The target is a bacterial acyl-CoA thioesterase: MTVEANVRVLYGDTDAMGQAYHGNYLRWFETGRAEWFRSRGMSYRELESHGVFLPVVEARCFYVKPAFYDDVLTVRSSFTFEGKARLRFDYEVLKDGELLATGYTVHACVTRDRKVVKPPGYLKALLQGDDSSAKDDDDGRQGRRGDT

The starting binder is a nanobody, numbered sequentially along its chain: QVQLQESGGGLVQPGGSLRLSCAASGFTVGESLMSWVRQAPGEGREWVSYINGRSGSIYYADSVKGRFTIARDNVKNTLYLLMDSLKSDDTAVYYCARVEYPDDDSVHYYATIVWGQGTQVTVSS

Co-folded model of the target and the binder:
């Protein structure tokens, strides 16, 4: 499933020549990824309130063509599993149908005390889109995730 | 030697169909971001569709959504564009394109686009 988010290039995002600074693409990837989670019924903040954190362990951006001040960019974000324990998002950044950049981020799944764990079952279901009924389940099951 | 060879263009009436093919060599289509890009006379290039081989992400421009279908055959290493319900506005040269990411090449800081030679599609009553 691919989710789209729009971002406007602000003056503060650009270098002296009016071209978007390359590091901002990682922030724009984050915007797309956050909207991807939200489209699945759980914000990134809600995940963290349940004791699950998804730190980035690898990020890459491949620049095809620059963006400029006041451009409106579309960030397309798609999820896949990478092995048993890692999460991967792939991104495409477009302006008016033109490809400007691609990239990816790879994430670990960790607890509040920073131990690497496999994604809990409710997160796996959300990531695969298998169980829409689990979106209302914020009861006592949440306390058990602290044991991972 | 990365090479892209388009075929299947031609003259067609409005409402007609065409299938474009892009035979690829020197890389694996199924692991690449592969695109169809068109350019009408006097216009800029427009990404019509792409498939991201790693993510499975498929994009269609709004102007072709529901009428065009991108597909690939990994055995033949070939990309396709199935074009239905063609309109005069679809008249353009259609290019097969691959985003080529720099690997260990320190002299390239941008990804590059490898282009085929293009195939003409003309929709005329």
């Amino acid at each position: 499933m691919t989710v789209e988010a729009n971002v406007r290039v602000l003056y503060g995002d650009t270098d002296a020549m009016g071209q978007a600074y390359h590091g901002n693409y990682l922030r724009w990837f984050e915007t797309g990824r956050a909207e991807w989670f939200r489209s699945r019924g759980m914000s990134y903040r809600e995940l963290e309130s349940h004791g699950v954190f998804l730190p980035v362990v690898e990020a890459r951006c491949f620049y095809v063509k620059p963006a400029f001040y006041d451009d409106v960019l579309t960030v397309r974000s798609s999820f896949t599993f990478e092995g048993k324990a890692r999460l991967r998002f792939d991104y495409e950044v477009l302006k008016d149908g033109e490809l400007l950049a691609t990239g990816y981020t790879v994430h670990a799944c960790v607890t509040r005390d920073r131990k690497v764990v496999k994604p809990p079952g409710y997160l796996k279901a959300l990531l695969q889109g298998d169980d829409s009924s689990a979106k209302d389940d914020d009861d006592g099951r949440q306390g058990r995730r602290g044991d991972t | 030697q990365v090479q892209l060879q388009e075929s299947g263009g031609g003259l067609v009436q409005p409402g007609g169909s065409l299938r474009l093919s892009c035979a690829a060599s020197g890389f694996t289509v199924g692991e690449s971001l592969m695109s169809w890009v068109r350019q009408a006379p006097g216009e800029g290039r427009e990404w019509v569709s792409y498939i991201n081989g790693r993510s499975g992400s498929i994009y269609y421009a709004d102007s072709v959504k529901g009428r065009f279908t991108i597909a690939r055959d990994n055995v033949k290493n070939t990309l396709y564009l199935l074009m239905d319900s063609l309109k005069s506005d679809d008249t353009a040269v259609y290019y097969c394109a691959r985003v080529e990411y720099p690997d260990d090449d320190s002299v390239h800081y941008y990804a590059t686009i490898v282009w085929g030679q293009g195939t003409q599609v003309t929709v005329s009553s």

All structures and binding outcomes here come from prediction, and none has been measured.

The first candidate changes binder His108 to Phe in CDR3, where the histidine has no lasting contact with the target. Predicted affinity is far lower, so the starting design remains the running best. The variant cannot be placed reliably on the target, and no contacts are available to explain the loss.

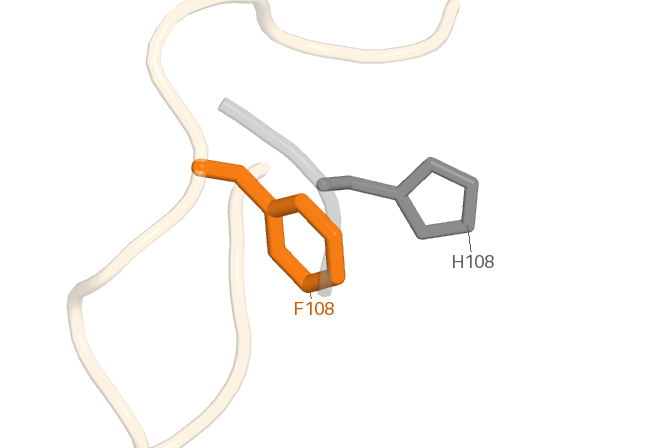
His108 to Phe, with the old side chain gray and the new one orange; target residues, blue in close-ups, are too distant to be drawn here. The close-ups each come from a single predicted structure, whose polar contacts are dashed; only those that persist from model to model count as bonds in the text.

Also in CDR3, Tyr110 to Arg replaces a ring that hydrogen-bonds to target Gln19 and rests against target Tyr63. The edit is predicted to improve binding and is carried forward. Arg110 gives up the Gln19 bond and lies against target Tyr63 and Pro66. No salt bridge appears, so the benefit may owe more to the fit of a flexible side chain than to its charge.

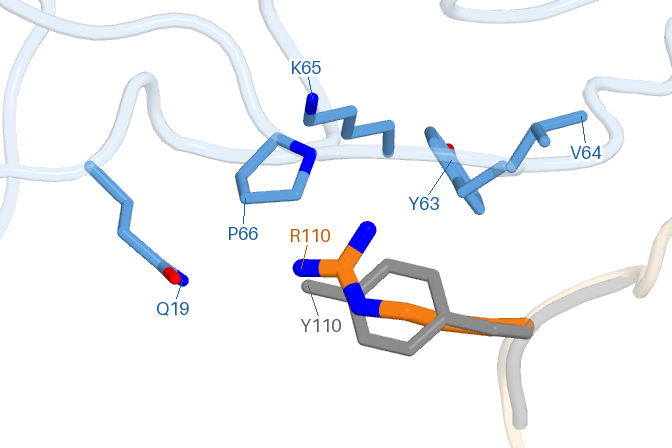
Tyr110 to Arg, with target Gln19, Tyr63 and Pro66.

Binder Ile113 to Tyr alters a CDR3 residue that sits against target Val64. The result is a large predicted loss, and Ile113 stays. No dependable binding orientation emerges. A compact aliphatic side chain is a natural partner for valine, and the longer, polar-tipped ring may not fit there.

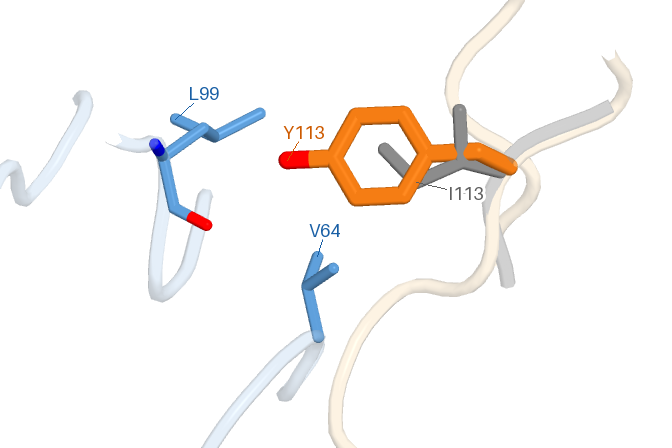
Ile113 to Tyr, laid onto the earlier pose, with target Val64 and Leu99.

The next candidate tries His108 to Phe with Arg110 in place, the histidine still lacking a steady partner. Predicted affinity is essentially unchanged, and the edit is not kept. The binder shifts on the target, so that Phe108 grazes target His22 and binder Ala111 meets target Phe62. These contacts apparently bring no net benefit.

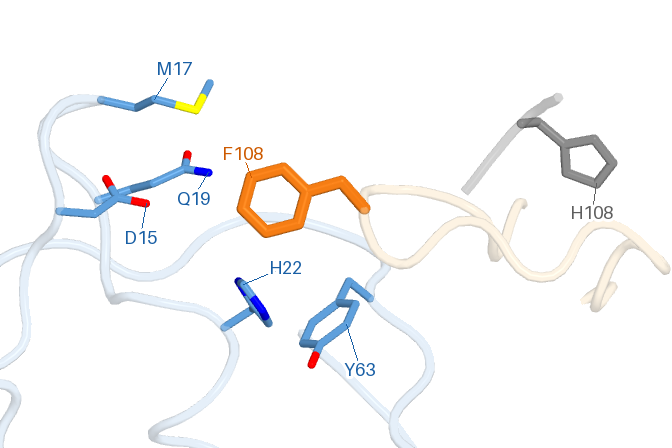
His108 to Phe, with the old binder laid onto the new pose, near target Gln19, His22 and Tyr63.

Ser106 to Gly removes a CDR3 side chain that makes no consistent target contact. The candidate ties with the running best, which keeps its serine. Glycine also finds no partner, and although binder Pro102 now leans on target Phe62, the added backbone freedom seems to matter little.

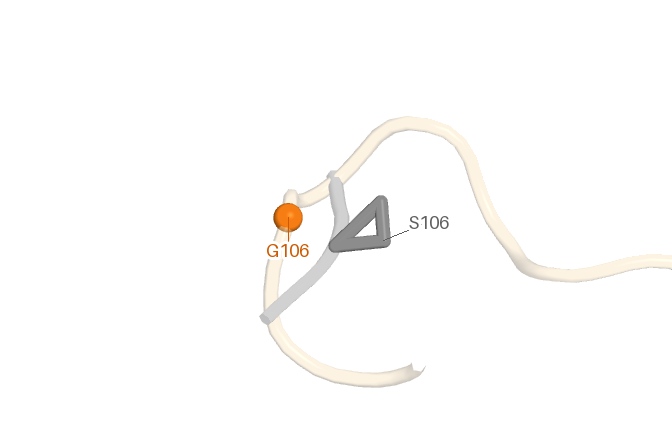
Ser106 to Gly, with the old binder laid onto the new pose and no target residue near enough to draw.

In CDR1, Leu33 to Asn changes a residue that only brushes target Glu92, Leu99 and Thr102. This is predicted to impair binding severely, and leucine is retained. The variant has no well-defined placement on the target. Leucine may shield the interface from water or support the neighboring binder loops, roles that a polar amide would fill poorly.

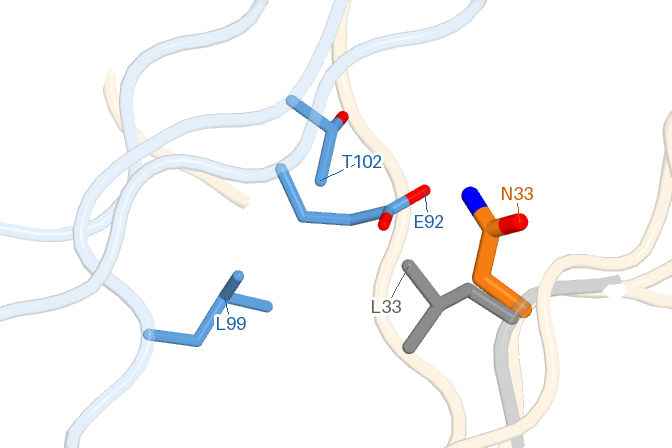
Leu33 to Asn, laid onto the earlier pose, with target Glu92, Leu99 and Thr102.

Back in CDR3, Tyr109 to Pro replaces a residue with no stable hold on the target. The candidate is superior by the score and becomes the running best. Pro109 presses against target Phe62 and forms a backbone-to-backbone hydrogen bond with target Tyr63, while binder Arg110 loses its packing against that tyrosine. Proline restricts the backbone and may help align the loop with the target strand, though simply removing the bulky ring could also help.

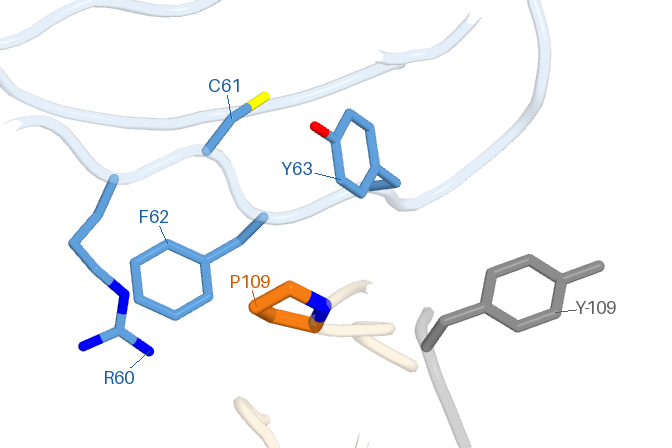
Tyr109 to Pro, with target Arg60, Cys61, Phe62 and Tyr63.

Three edits now come together: Thr28 to Ser in CDR1, and His108 to Phe and Pro109 to Ala in CDR3. Thr28 has no regular target partner, His108 by now touches and hydrogen-bonds to target His22, and Pro109 holds target Phe62 and Tyr63. Predicted affinity is higher, and all three are carried forward.

Ser28 remains unengaged. Phe108 nestles against the target's helical residues His22, Gly23 and Leu26 and its strand residue Cys61. Ala109 keeps the Phe62 contact and pairs its backbone with both Cys61 and Tyr63, plausibly because alanine has the amide hydrogen that proline lacks. Binder Asp104 gains a salt bridge and a backbone hydrogen bond with target Arg60, and framework Trp47 gains a backbone bond to target Gly97. No single edit can take the credit, but the contrast with the earlier Phe108 candidates suggests that the ring helps only when the loop positions it well.

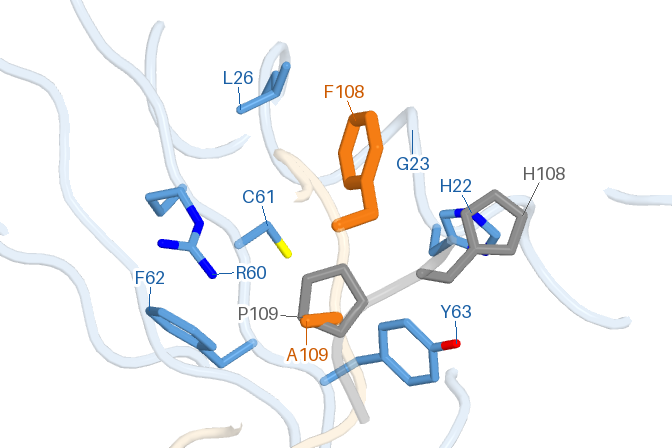
Pro109 to Ala and His108 to Phe, with target His22, Gly23, Leu26, Cys61, Phe62 and Tyr63.

Binder Arg110 to Ile replaces a side chain that, in the running best, again lies on target Tyr63. There is neither a predicted gain nor a loss, so arginine stays. Ile110 only skims Tyr63, while binder Phe108 trades its contact with target Cys61 for one with Tyr63. A positive charge at position 110 thus appears dispensable.

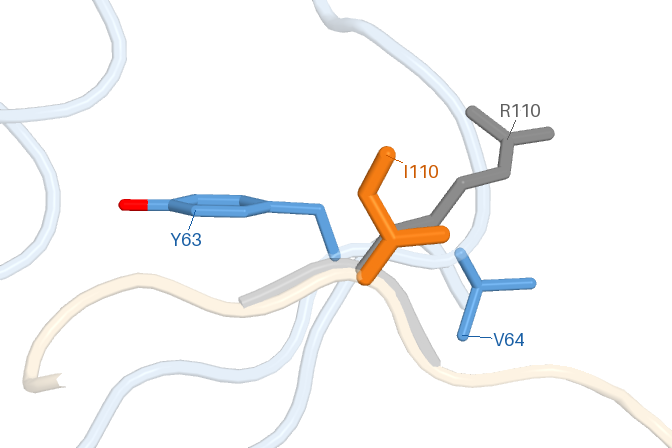
Arg110 to Ile, with target Tyr63 and Val64.

Another candidate combines Ile58 to Tyr in CDR2 with Tyr101 to Leu and Arg110 to Tyr in CDR3. Ile58 bonds through its backbone to target Arg76, Tyr101 contacts target Phe62 and hydrogen-bonds to target Thr102, and Arg110 rests on target Tyr63. The combination is inferior by the score and is dropped. The new residues preserve those contacts except the Thr102 bond, which a leucine side chain cannot make. Binder Trp47 and Ser57 also lose their bonds to target Gly97 and Arg76, respectively. The missing bonds may outweigh new packing against target Arg88 and Tyr63, but the effects of the edits cannot be separated.

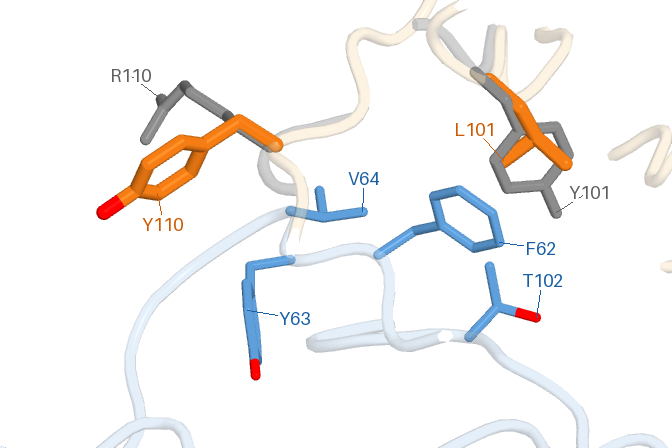
Tyr101 to Leu and Arg110 to Tyr, with target Phe62, Tyr63, Val64 and Thr102.

Ser55 to Thr in CDR2 is tried alongside Tyr101 to Phe and Ser106 to Asn in CDR3. Ser55 sits against target Asp90, Tyr101 engages target Phe62 and Thr102, and Ser106 now has a backbone hydrogen bond to target Arg60. Predicted affinity falls sharply, and none of the edits is kept. Thr55 touches target Ser78 as well as Asp90, Asn106 preserves the Arg60 bond, and Phe101 contacts both former partners without the hydrogen bond. Losing the tyrosine hydroxyl or adding a branch at position 55 may be costly, but the largely intact contacts do not explain so large a drop.

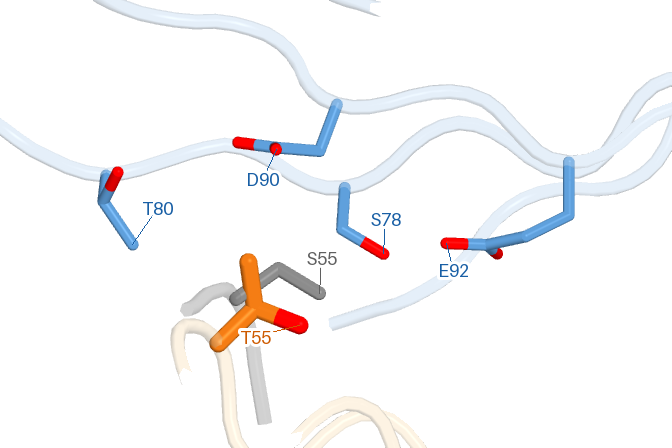
Ser55 to Thr, with target Ser78, Thr80, Asp90 and Glu92.

Binder Phe108 to Leu exchanges the ring lodged against target His22, Gly23, Leu26 and Cys61 for an aliphatic side chain. The edit is predicted to impair binding, so phenylalanine remains. Leu108 reaches only His22, and the salt bridge from binder Asp104 to target Arg60 disappears. In this loop arrangement, hydrophobicity alone seems insufficient without the ring's breadth and reach.

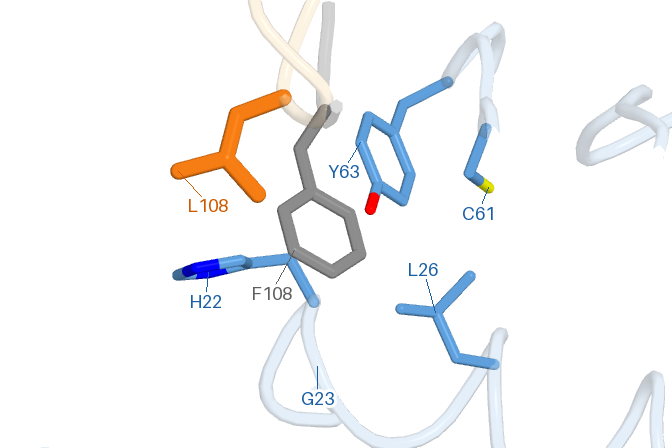
Phe108 to Leu, with target His22, Gly23, Leu26 and Cys61.

In CDR2, Ser57 to Leu changes a residue that hydrogen-bonds to target Thr2, Arg76 and Glu92. A large predicted loss follows, and the running best stands. Leu57 makes only glancing contact with target Thr2, Ser78 and Phe79, and binder Ser55 comes away from target Asp90. With all three bonds gone, the likely lesson is that this polar cluster suits a small hydroxyl much better than a bulky hydrocarbon.

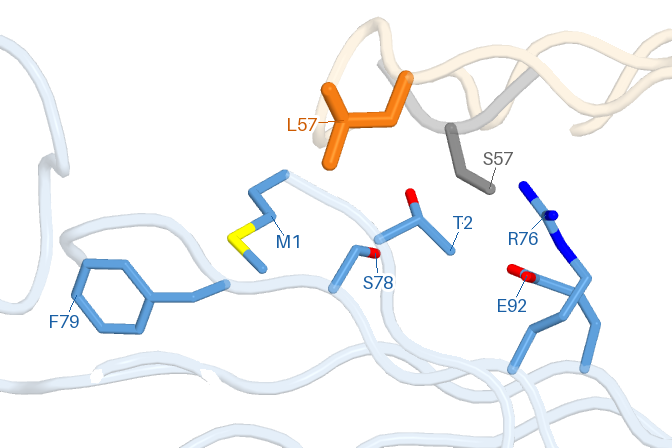
Ser57 to Leu, with target Thr2, Arg76, Ser78, Phe79 and Glu92.

The next candidate joins Ser55 to His in CDR2 with Val99 to Tyr and Asp104 to Glu in CDR3. Ser55 contacts target Asp90, Val99 lightly touches target Leu99, and Asp104 holds target Arg60 by a salt bridge and a backbone bond. By the score this candidate is far inferior, and it is set aside. The prediction gives no trustworthy complex. Each edit enlarges a side chain, so crowding is plausible, but none can be singled out.

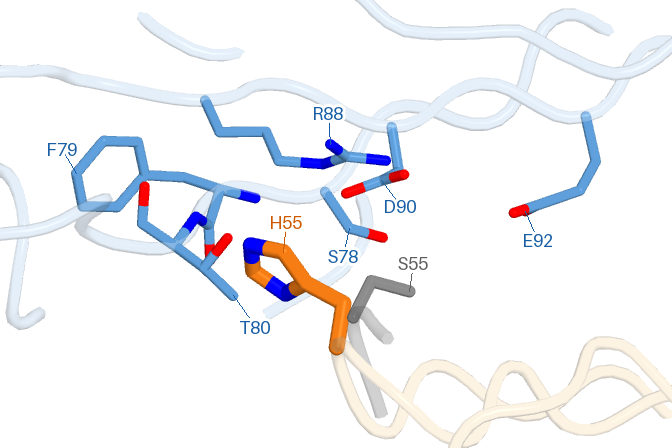
Ser55 to His, laid onto the earlier pose, with target Ser78, Thr80, Arg88 and Asp90.

Binder Ser55 to Arg changes the neighbor of target Asp90 on its own. Predicted affinity is much lower, and serine stays. Rather than pairing with Asp90, Arg55 lies against target Thr80 and hydrogen-bonds to the backbone of target Phe81. Binder Val107 gains contact with target Ala59, but binder Ser57 loses its bond to target Arg76, and binder Asp104 its salt bridge to target Arg60. Accommodating the long side chain probably disturbs both loops.

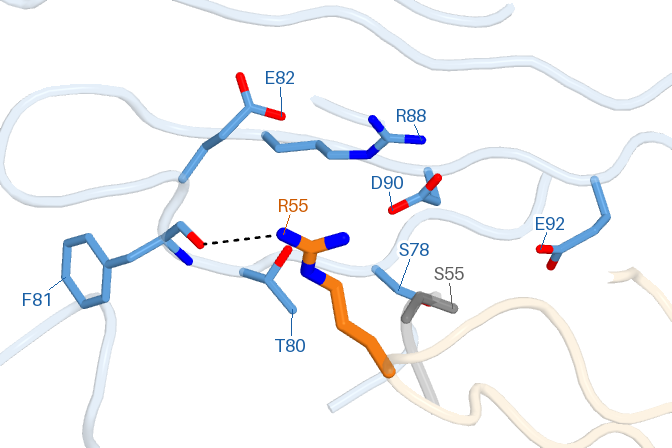
Ser55 to Arg, with target Thr80, Phe81, Arg88 and Asp90.

The best design overall is the eighth candidate, with far higher predicted affinity than the start and a confidently modelled interface. It differs from the start by Thr28 to Ser, His108 to Phe, Tyr109 to Ala and Tyr110 to Arg.

Its sequence is: QVQLQESGGGLVQPGGSLRLSCAASGFSVGESLMSWVRQAPGEGREWVSYINGRSGSIYYADSVKGRFTIARDNVKNTLYLLMDSLKSDDTAVYYCARVEYPDDDSVFARATIVWGQGTQVTVSS

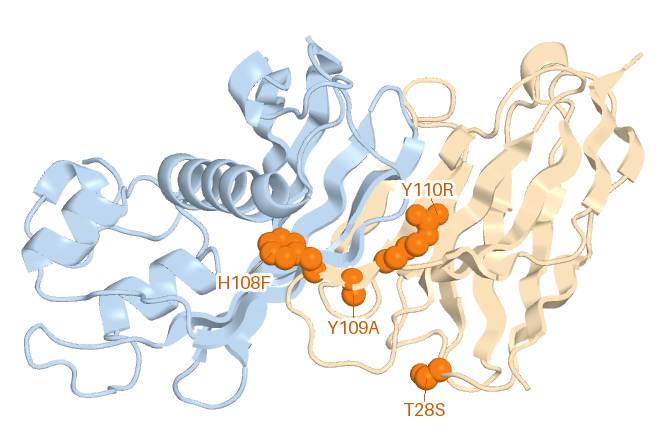
The final complex, with the target pale blue, the binder pale orange and the side chains that differ from the start as orange spheres.

Against this target, the predictions favor a CDR3 that runs along the target strand, with the backbones of binder Val107, Ala109 and Ala111 bonding to target Cys61 and Tyr63. They prefer a small residue at binder position 109 and, once the loop is so placed, phenylalanine over leucine at 108. Binder Asp104 supplies an acid for target Arg60, Tyr101 a ring and hydroxyl for target Phe62 and Thr102, and Ile113 a compact hydrophobe for target Val64. Position 110 accepts arginine or isoleucine.

The predictions also favor preserving the polar network from binder Tyr50, Asn52 and Ser57 around target Arg76 and Glu92, with framework Trp47 resting on target Glu98 and Leu99. On the binder, they argue against larger residues at 55, leucine at 57, asparagine at 33 and tyrosine at 113, and against trading established hydrogen bonds for extra packing.